The target is a desulfoferrodoxin ferrous iron-binding domain-containing protein from Desulfobacterales.

Target sequence: MNRKLFFYYAVVFYIVFLAFGKPAFADKSSVRIEAPETAAIGQEITITLHVSHDGNNFIHHTDWIYVKINDQEIKRWEFGMFDTPESEHFTREIQYTVTGPITITAEADCNMHGSAGIAEKKIPIQ

Starting antibody Fv, numbered sequentially along each chain: VH: EVQLVESGGGLVQPGGSLRLSCAASGFDVDSYNMSWVRQAPGKGLEWVSVIKTSGSTNYADSVKGRFTISRHNSKNTLYLQMNSLRAEDTAVYYCARLTENDNVWGQGTTVTVSS VL: DIVMTQSPSFLSASVGDRVTITCRASQGVHELLFAWYQQKPGKAPKLLIYAASSLQSGVPSRFSGSGSGTEFTLTISSLQPEDFATYYCQQYDLNRRFTFGQGTKLEIK

Predicted structure:
């Protein structure tokens, strides 16, 4: 290996590491809600939760997700060392029959660093 | 209370089929990883199968291709369909919710495979 | 699969004895994914120790676990009458499979 070329790679690696550092403090789990913008009474809608966490192994992972409709928890998923999520980015779905305007809230948590917050989506009646 | 209750065990001939059920209460069966574990008479524990929250499944090599784990979420019930049964499948079958620091086991249901 | 081999398979001991059970894995196992179970006749297994050394809630302090890599140990510091049971080691394979040791039956002299 050319010594000048090795030096360039070592310097570039060091500069990238200093500039972009490992985002250890960005370890919180987050969720985004996918659902129709409006719904009719009696319509069955699909609510899809898109969950993200930087890192997915038995030590460090998303440990739970919940979804609430009008402040009532309707579903929860639990994870652990024996049942980590399938990847850093994954989805969970539920079906819900609409009976009036709804507010969907959802949250995902990291077992070590917690949640990036509660996501919200409101669905008015069409 | 959190509880698991197995049923559907019995006597079956080699080559036959049997379906085990496991009714869950106090939690949703699709909210956790759910497993079947068996124990042959006088023998140790053998993990059989798992169904994950994602719906994906995995099996011990000894049962792969013959057994199918499934669940019915509105009935809150876990199933094990056992086909092409062999004498070595004779065991007490437990359904279990196994986590790293908390376990829930059923009482077990006995399957006997004999002529 | 990872093979878990317990030693001894059978143990006879007196109340008050110190008892040690060893579990050897055919490959390295992460200690956080390793557990010990107790099973009494006619009952489902009971979790004793998780993460190799952490006592489950309600488990007496005379039980302890240690080890890493391929060798793990369960110790009962002063055997009590209620400790007669079969003990299993268990590991979680990162391929999402559980495997158990063959068991150690502990009987009273």
């Amino acid at each position: 290996m050319n010594r000048k070329l090795f030096f360039y790679y070592a310097v570039v690696f060091y500069i990238v590491f200093l500039a972009f550092g490992k985002p250890a403090f960005a370890d919180k789990s987050s969720v985004r809600i996918e659902a129709p913008e409006t719904a009719a009474i009696g319509q069955e809608i699909t609510i899809t939760l898109h969950v993200s966490h930087d890192g997915n192994n038995f030590i460090h992972h998303t440990d739970w997700i919940y979804v609430k409709i009008n402040d009532q928890e309707i579903k929860r998923w639990e994870f652990g060392m024996f049942d980590t999520p399938e990847s850093e980015h994954f989805t969970r779905e539920i079906q819900y029959t609409v009976t009036g305007p709804i507010t969907i809230t959802a949250e995902a948590d990291c077992n070590m660093h917690g949640s990036a917050g509660i996501a919200e989506k409101k669905i008015p009646i069409q | 209370e959190v509880q698991l209750v197995e049923s559907g065990g019995g006597l079956v001939q080699p080559g036959g089929s049997l379906r085990l059920s496991c009714a869950a209460s106090g939690f949703d069966v699709d909210s956790y990883n759910m497993s079947w574990v068996r124990q042959a008479p006088g023998k140790g524990l053998e993990w059989v199968s798992v169904i994950k929250t994602s719906g994906s499944t995995n099996y011990a090599d000894s049962v792969k291709g013959r057994f199918t784990i499934s669940r019915h979420n509105s009935k809150n019930t876990l199933y094990l369909q056992m086909n092409s049964l062999r004498a070595e499948d004779t065991a007490v079958y437990y359904c279990a919710r196994l986590t790293e620091n908390d376990n829930v086991w059923g009482q077990g249901t006995t399957v006997t495979v004999s002529s | 699969d990872i093979v878990m081999t317990q030693s001894p398979s059978f143990l006879s001991a007196s109340v008050g004895d110190r008892v040690t059970i060893t579990c050897r894995a055919s490959q390295g196992v992460h200690e956080l994914l390793f557990a010990w179970y107790q099973q009494k006749p006619g009952k489902a297994p009971k979790l004793l120790i998780y993460a190799a050394s952490s006592l489950q809630s309600g488990v007496p302090s005379r039980f302890s676990g240690s080890g890493s890599g391929t060798e793990f140990t369960l110790t009962i510091s002063s055997l009590q009458p209620e400790d007669f049971a079969t003990y299993y080691c268990q590991q979680y394979d990162l391929n999402r499979r559980f495997t158990f040791g063959q068991g150690t039956k502990l009987e009273i002299k």

All structures and binding outcomes here are computer predictions, not measurements.

## Step 1: Thr53 and Leu32

Problem: Heavy-chain Thr53 rests against target Trp77 and hydrogen-bonds to Arg92, while light-chain Leu32 touches target Phe58 and Ile59. After heavy-chain T53I and light-chain L32Q, does the binder attach better?

Solution: No, it is predicted to attach far less well, with no reliable placement on the target. Isoleucine cannot make threonine's hydrogen bond, and glutamine may suit the hydrophobic patch poorly. The starting sequence remains the working design.

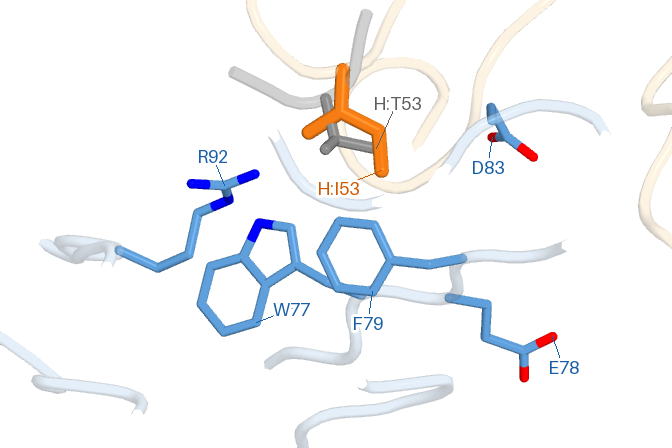
Heavy-chain T53I, with the old side chain gray, the new one orange, and target residues including Trp77 and Arg92 blue. In every panel, a dashed line is a polar contact in that particular model; some don't hold up in repeat predictions, and the text doesn't count them.

## Step 2: Four swaps across both chains

Problem: Heavy-chain Ser31 hydrogen-bonds to target Lys75, Arg76 and Glu78. Heavy-chain Glu100 lies along target Gly80 to Phe82, bonding to the Met81 backbone, and light-chain Tyr92 and Phe98 contact target Phe82. Do heavy-chain S31Y and E100I with light-chain Y92M and F98N make the binder stickier?

Solution: No, it is modelled as far less sticky, and no convincing complex emerges. Lost hydrogen bonds and lost aromatic packing could both contribute.

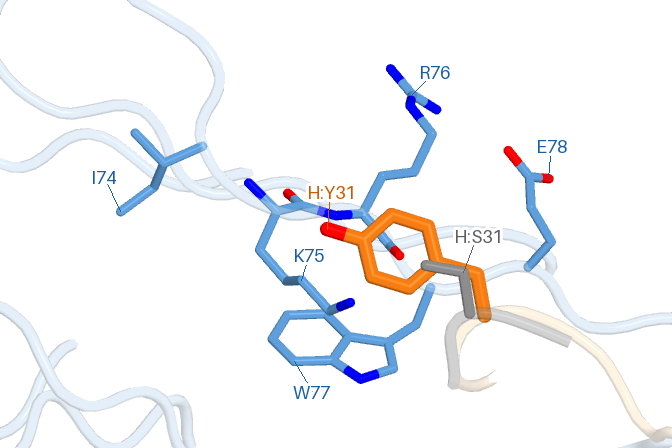
Heavy-chain S31Y, overlaid on the earlier pose beside target Lys75, Arg76 and Glu78.

## Step 3: Ser31, Thr99 and Glu100

Problem: Heavy-chain Ser31 and Glu100 hold those same contacts, and heavy-chain Thr99 grazes target Phe82. Is the heavy-chain S31H, T99I and E100M variant a stronger binder?

Solution: No, it is predicted to be much weaker. Its position is uncertain, but histidine may crowd serine's site, and methionine is a poor substitute for glutamate in a hydrogen bond.

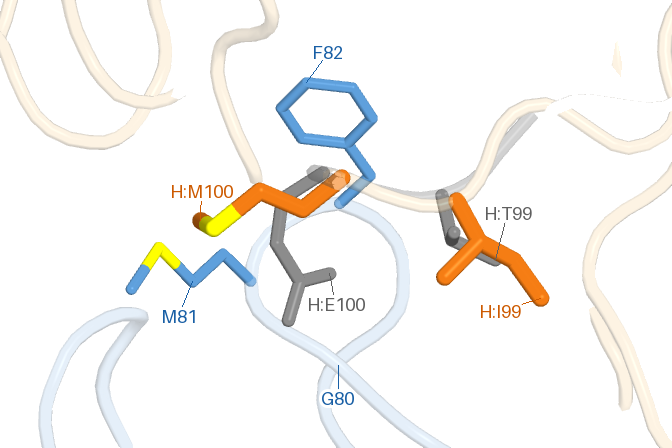
Heavy-chain E100M and T99I, overlaid on the earlier pose beside target Gly80, Met81 and Phe82.

## Step 4: Glu100 and Leu94

Problem: Heavy-chain Glu100 contacts target Gly80 to Phe82, and light-chain Leu94 leans on target Phe58. In brief, what is the binding consequence of heavy-chain E100Y with light-chain L94D?

Solution: A steep predicted decline, with no dependable pose. Tyrosine may be too bulky here, or aspartate may sit badly beside a hydrophobic ring.

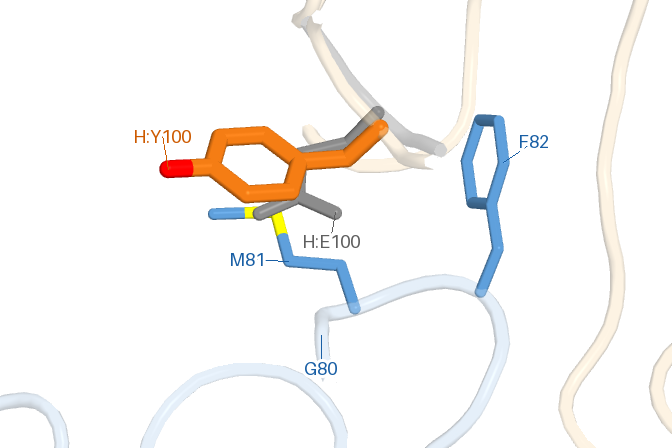
Heavy-chain E100Y, overlaid on the earlier pose beside target Gly80, Met81 and Phe82.

## Step 5: Three glycines

Problem: Heavy-chain Asn33 touches target Asp83, heavy-chain Leu98 grazes target Phe82, and light-chain Leu94 meets target Phe58. After heavy-chain N33G and L98G with light-chain L94G, does the binder attach better?

Solution: Yes, it is predicted to attach better and becomes the working design. Heavy-chain Gly33 hydrogen-bonds through its backbone to target Asp83, which heavy-chain Gly98 just reaches. Heavy-chain Lys52 gains a bond to the target's Thr84 backbone, while light-chain Gly94 has no lasting contact. Removing side chains may let the target loop approach more closely.

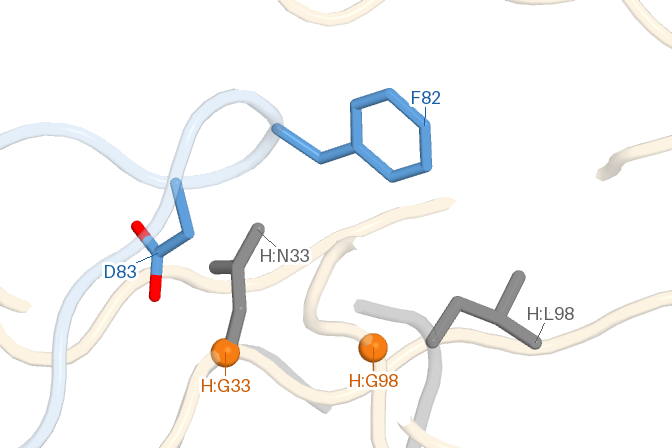
Heavy-chain N33G and L98G beside target Phe82 and Asp83.

## Step 6: Gly98, Leu33 and Tyr92

Problem: Heavy-chain Gly98 grazes target Asp83. Light-chain Leu33 touches target Phe58, Met81 and Phe82, and light-chain Tyr92 packs against and hydrogen-bonds to that Phe82. Do heavy-chain G98Y and light-chain L33W and Y92Q make the binder stickier?

Solution: No, it is modelled as far less sticky, without a settled position. The new rings may crowd the target loop, while glutamine gives up aromatic packing.

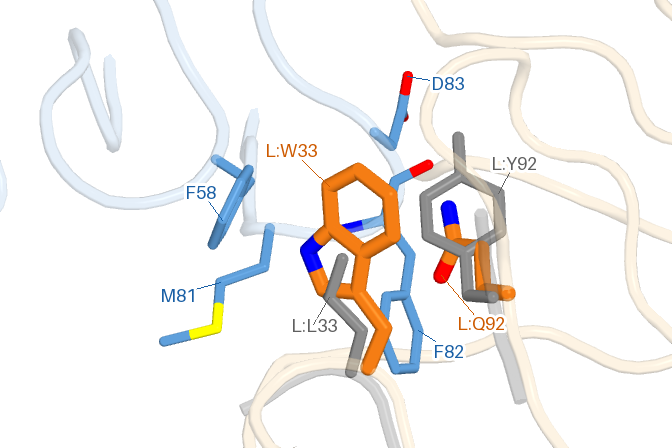
Light-chain L33W and Y92Q, overlaid on the earlier pose beside target Phe58, Met81 and Phe82.

## Step 7: Asp30, Gly33 and Lys52

Problem: Heavy-chain Asp30 forms a salt bridge with target Lys75. Heavy-chain Gly33 and Lys52 bond to target Asp83 and Thr84, respectively. Is the heavy-chain D30Y, G33Y and K52V variant a stronger binder?

Solution: No, it is predicted to be much weaker, with no trustworthy complex. Likely costs include the salt bridge, lysine's hydrogen bond and the room left by glycine.

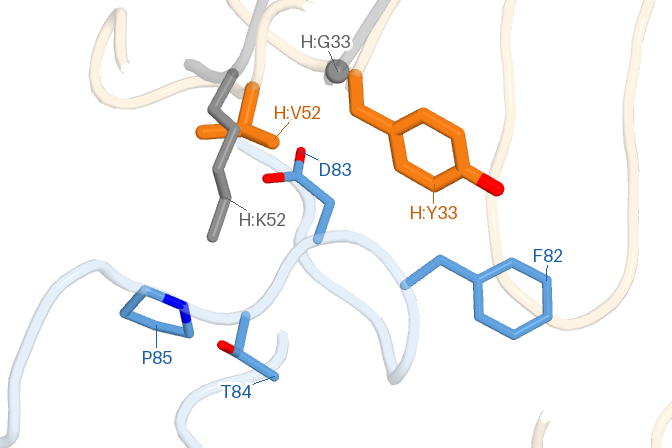
Heavy-chain K52V and G33Y, overlaid on the earlier pose beside target Asp83 and Thr84.

## Step 8: Thr53, Gly98 and His30

Problem: Heavy-chain Thr53 contacts target Trp77 and Arg92, heavy-chain Gly98 skims target Asp83, and light-chain His30 touches target Phe58. What is the binding consequence of heavy-chain T53D and G98Y with light-chain H30L?

Solution: A large predicted decline, leaving the contacts uncertain. Heavy-chain G98Y also appears in step 6, which suggests crowding without isolating it as the cause.

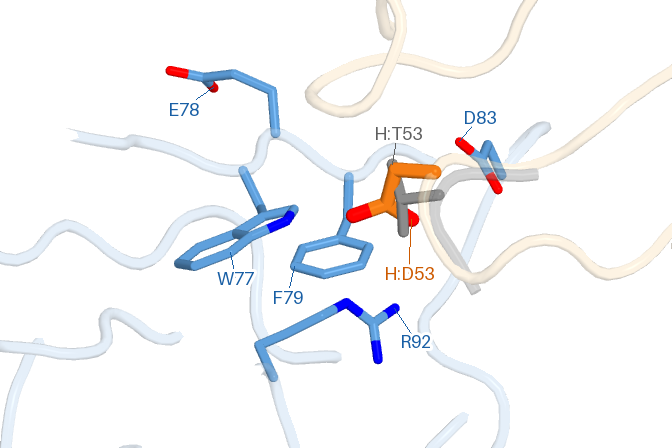
Heavy-chain T53D, overlaid on the earlier pose beside target Trp77, Asp83 and Arg92.

## Step 9: Lysine and arginine

Problem: Heavy-chain Lys52 touches target Asp83 and bonds to the Thr84 backbone. Light-chain Arg96 now has no stable target contact. After heavy-chain K52R and light-chain R96K, does the binder attach better?

Solution: Yes, predicted attachment improves, and both swaps are kept. Heavy-chain Arg52 rests against target Asp83 without the Thr84 bond, and light-chain Lys96 has no steady partner. Both charges are preserved, but the contacts do not explain the gain.

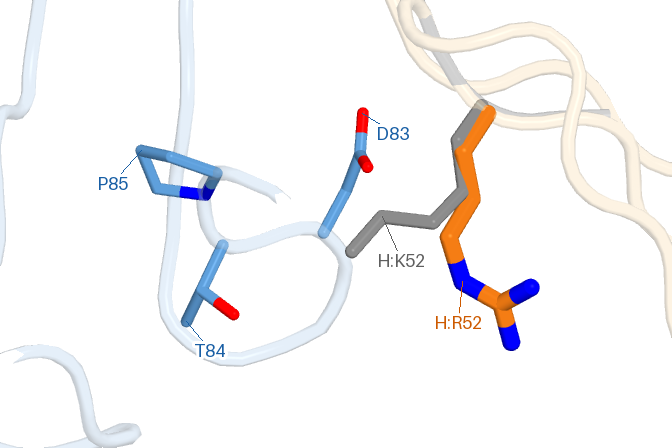
Heavy-chain K52R beside target Asp83, Thr84 and Pro85.

## Step 10: Asp30, Thr53 and Ala51

Problem: Heavy-chain Asp30 pairs with target Lys75, heavy-chain Thr53 bonds to target Arg92, and light-chain Ala51 has no regular contact. Do heavy-chain D30Y and T53R with light-chain A51E make the binder stickier?

Solution: No, it is predicted to be far less sticky and cannot be placed reliably. Tyrosine cannot keep the salt bridge, and the new arginine may repel target Arg92.

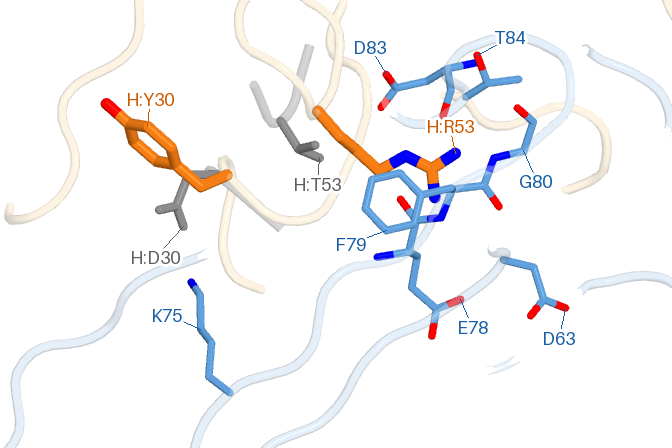
Heavy-chain T53R and D30Y, overlaid on the earlier pose beside target Lys75, Glu78 and Asp83.

## Step 11: Asp28, Gly33, Ser54 and Phe98

Problem: Heavy-chain Asp28 forms a salt bridge with target Lys75, heavy-chain Gly33 bonds to target Asp83, and heavy-chain Ser54 grazes target Glu86 and Arg92. Light-chain Phe98 meets target Phe82. Do heavy-chain D28G, G33S and S54E with light-chain F98L give a stronger binder?

Solution: No, it is predicted to be weaker. That salt bridge and the Phe82 contact disappear, heavy-chain Ser33 only packs against target Asp83, and heavy-chain Glu54 meets the like charge of target Glu86. These costs apparently outweigh a new salt bridge between heavy-chain Arg52 and target Asp83.

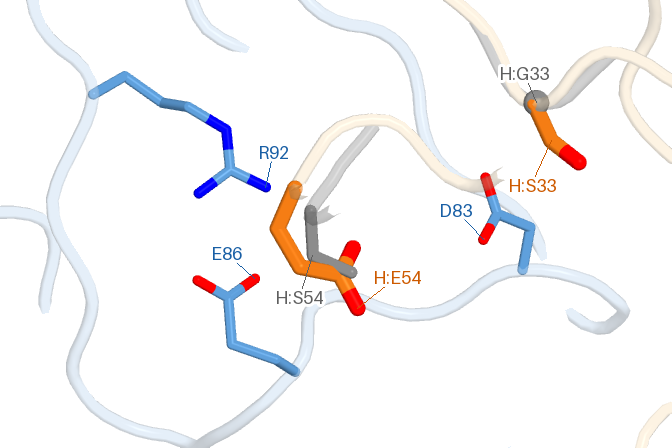
Heavy-chain S54E and G33S beside target Asp83, Glu86 and Arg92, with the old binder overlaid on the new pose.

## Step 12: Ser31, Gly33 and Leu33

Problem: Heavy-chain Ser31 bonds to target Lys75, Arg76 and Glu78, and heavy-chain Gly33 to target Asp83. Light-chain Leu33 touches target Phe58, Met81 and Phe82. What is the binding consequence of heavy-chain S31D and G33A with light-chain L33A?

Solution: A predicted decline. The binder shifts, heavy-chain Asp31 and Tyr32 lose their hold on the target strand, and both salt bridges to target Lys75 break. Heavy-chain Ala33 only packs against target Asp83, and light-chain Ala33 retains just target Phe58. New hydrogen bonds from heavy-chain Arg52 and Thr53 to target Phe82 and Asp83 seem insufficient to compensate.

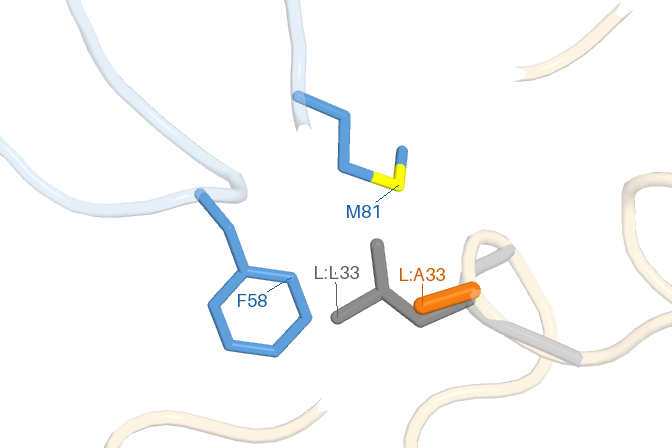
Light-chain L33A beside target Phe58 and Met81, with the old binder overlaid on the new pose.

## Step 13: Thr53, Glu100, Leu32 and Asp93

Problem: Heavy-chain Thr53 bonds to target Arg92, and heavy-chain Glu100 contacts target Gly80 and Met81. Light-chain Leu32 touches target Phe58 and Met81, while light-chain Asp93 has no steady partner. After heavy-chain T53P and E100N with light-chain L32F and D93N, does the binder attach better?

Solution: Yes, it is predicted to attach better and becomes the working design. In a shifted pose, heavy-chain Asn100 hydrogen-bonds to target His61, Asp63 and the Phe79 backbone. Heavy-chain Pro53 meets target Asp83, and heavy-chain Ser35 and Val50 reach target Phe82. Light-chain Phe32 covers target Ile59 and Met112, while light-chain Asn93 stays free. Together these contacts may outweigh the losses, which include heavy-chain Gly33's bond to target Asp83.

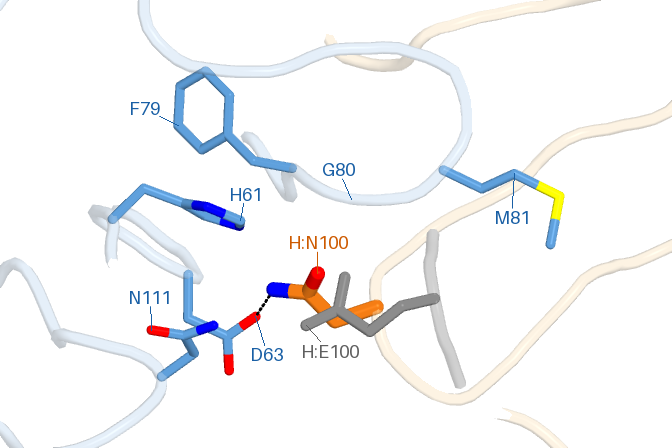
Heavy-chain E100N beside target His61, Asp63 and Phe79, with the old binder overlaid on the new pose.

## Step 14: Ser31, Gly33 and Asn100

Problem: Heavy-chain Ser31 contacts target Lys75 to Trp77, heavy-chain Gly33 skims target Phe82 and Asp83, and heavy-chain Asn100 bonds to target His61, Asp63 and Phe79. Do heavy-chain S31D, G33L and N100E make the binder stickier?

Solution: No, it is modelled as far less sticky, with no clear pose. As in step 12, aspartate at heavy-chain 31 and added bulk at 33 may spoil the fit, though the swaps cannot be judged separately.

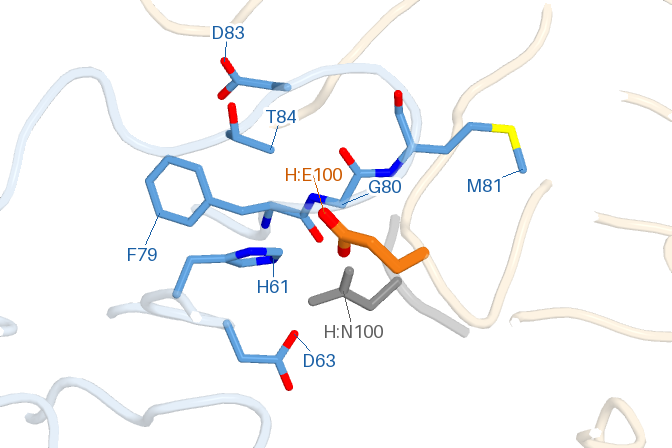
Heavy-chain N100E, overlaid on the earlier pose beside target His61, Asp63 and Phe79.

## Step 15: Met34, Asn100 and Asn103

Problem: Heavy-chain Met34 grazes target Phe82, heavy-chain Asn103 grazes target Met81, and heavy-chain Asn100 holds the bonds just described. Is the heavy-chain M34I, N100E and N103I variant a stronger binder?

Solution: Yes, it is predicted to be stronger, and all three swaps are kept. Heavy-chain Ile103 packs against target Phe82, which heavy-chain Ile34 only brushes. Heavy-chain Glu100 bonds to target His61 and Phe79 and touches Asp63 and Gly80. Extra hydrophobic cover for target Phe82 plausibly helps, despite its lost backbone bond with heavy-chain Gly98. The result also points to S31D or G33L as the trouble in step 14.

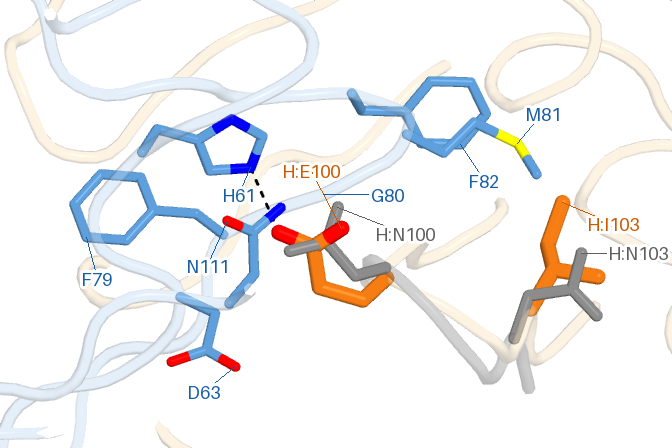
Heavy-chain N100E and N103I beside target His61, Asp63, Phe79 and Phe82.

## Step 16: Arg97, Tyr92 and Phe98

Problem: Heavy-chain Arg97 skims target Phe82, while light-chain Tyr92 and Phe98 rest on target Met81 and Phe82, respectively. What is the binding consequence of heavy-chain R97G with light-chain Y92A and F98L?

Solution: A sharp predicted decline, with no reliable complex. Removing both rings probably uncovers these hydrophobic target residues, and glycine may loosen the heavy-chain loop.

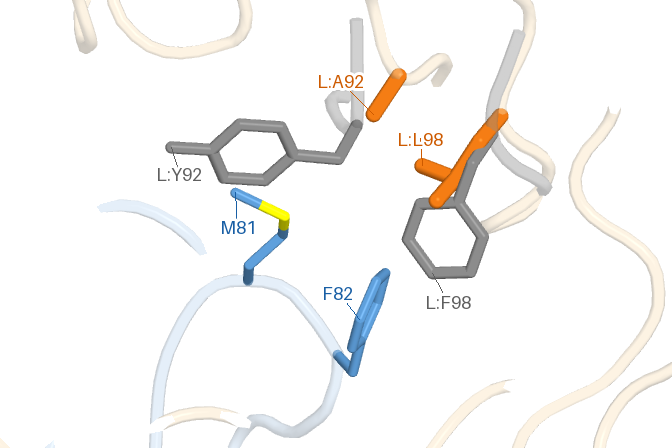
Light-chain F98L and Y92A, overlaid on the earlier pose beside target Met81 and Phe82.

## Step 17: Around target Phe82

Problem: Heavy-chain Ser35 and Ile103 and light-chain Phe98 surround target Phe82, while heavy-chain Gly98 grazes target Met81 and Phe82. After heavy-chain S35G, G98M and I103A with light-chain F98Y, does the binder attach better?

Solution: No, it is predicted to attach far less well, and its placement is uncertain. Trimming two walls of this pocket while adding bulk and a hydroxyl elsewhere probably spoils its shape.

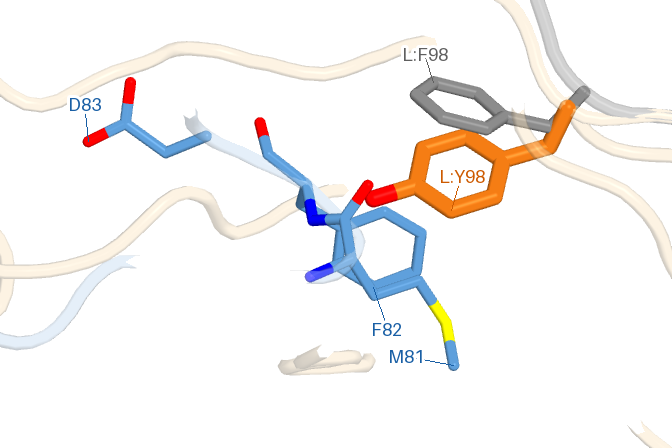
Light-chain F98Y, overlaid on the earlier pose beside target Met81, Phe82 and Asp83.

## What the predictions favor

The best design comes from step 15 and carries the changes from steps 5, 9 and 13, except that heavy-chain 100 returns to glutamate. It is predicted to bind far better than the start, with a confidently modelled interface.

Final sequence: VH: EVQLVESGGGLVQPGGSLRLSCAASGFDVDSYGISWVRQAPGKGLEWVSVIRPSGSTNYADSVKGRFTISRHNSKNTLYLQMNSLRAEDTAVYYCARGTENDIVWGQGTTVTVSS VL: DIVMTQSPSFLSASVGDRVTITCRASQGVHEFLFAWYQQKPGKAPKLLIYAASSLQSGVPSRFSGSGSGTEFTLTISSLQPEDFATYYCQQYNGNKRFTFGQGTKLEIK

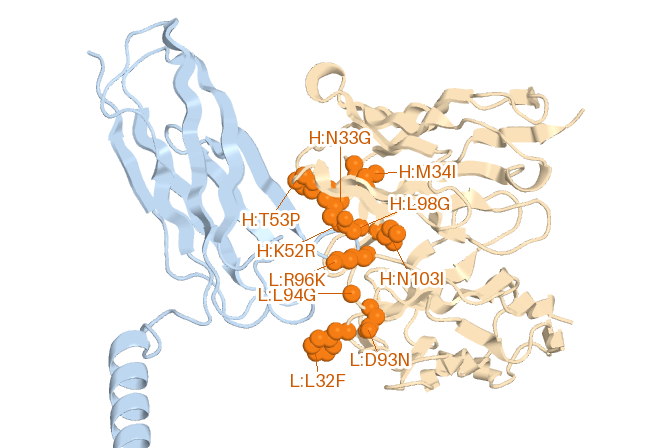
The final complex, with the target pale blue, the binder pale orange, and side chains that differ from the start as orange spheres.

The predictions favor a snug, largely hydrophobic pocket for target Phe82, lined by heavy-chain Ser35, Val50 and Ile103 and light-chain Phe98. Light-chain Tyr92 covers target Met81, and light-chain His30, Phe32 and Leu33 gather around target Ile59.

They also favor polar anchors: acidic heavy-chain Asp28 and Asp30 for target Lys75, small heavy-chain Ser31 along the target strand, and heavy-chain Tyr32 at target Glu78. Basic heavy-chain Arg52 sits beside target Asp83, and glutamate or asparagine at heavy-chain 100 bonds to target His61.

Variants are predicted to fare worse when they enlarge heavy-chain Ser31, Gly33 or Gly98, remove the acids facing target Lys75, or replace light-chain Leu33, Tyr92 or Phe98. Every step combines swaps, so these preferences are inferred from patterns rather than established for single residues.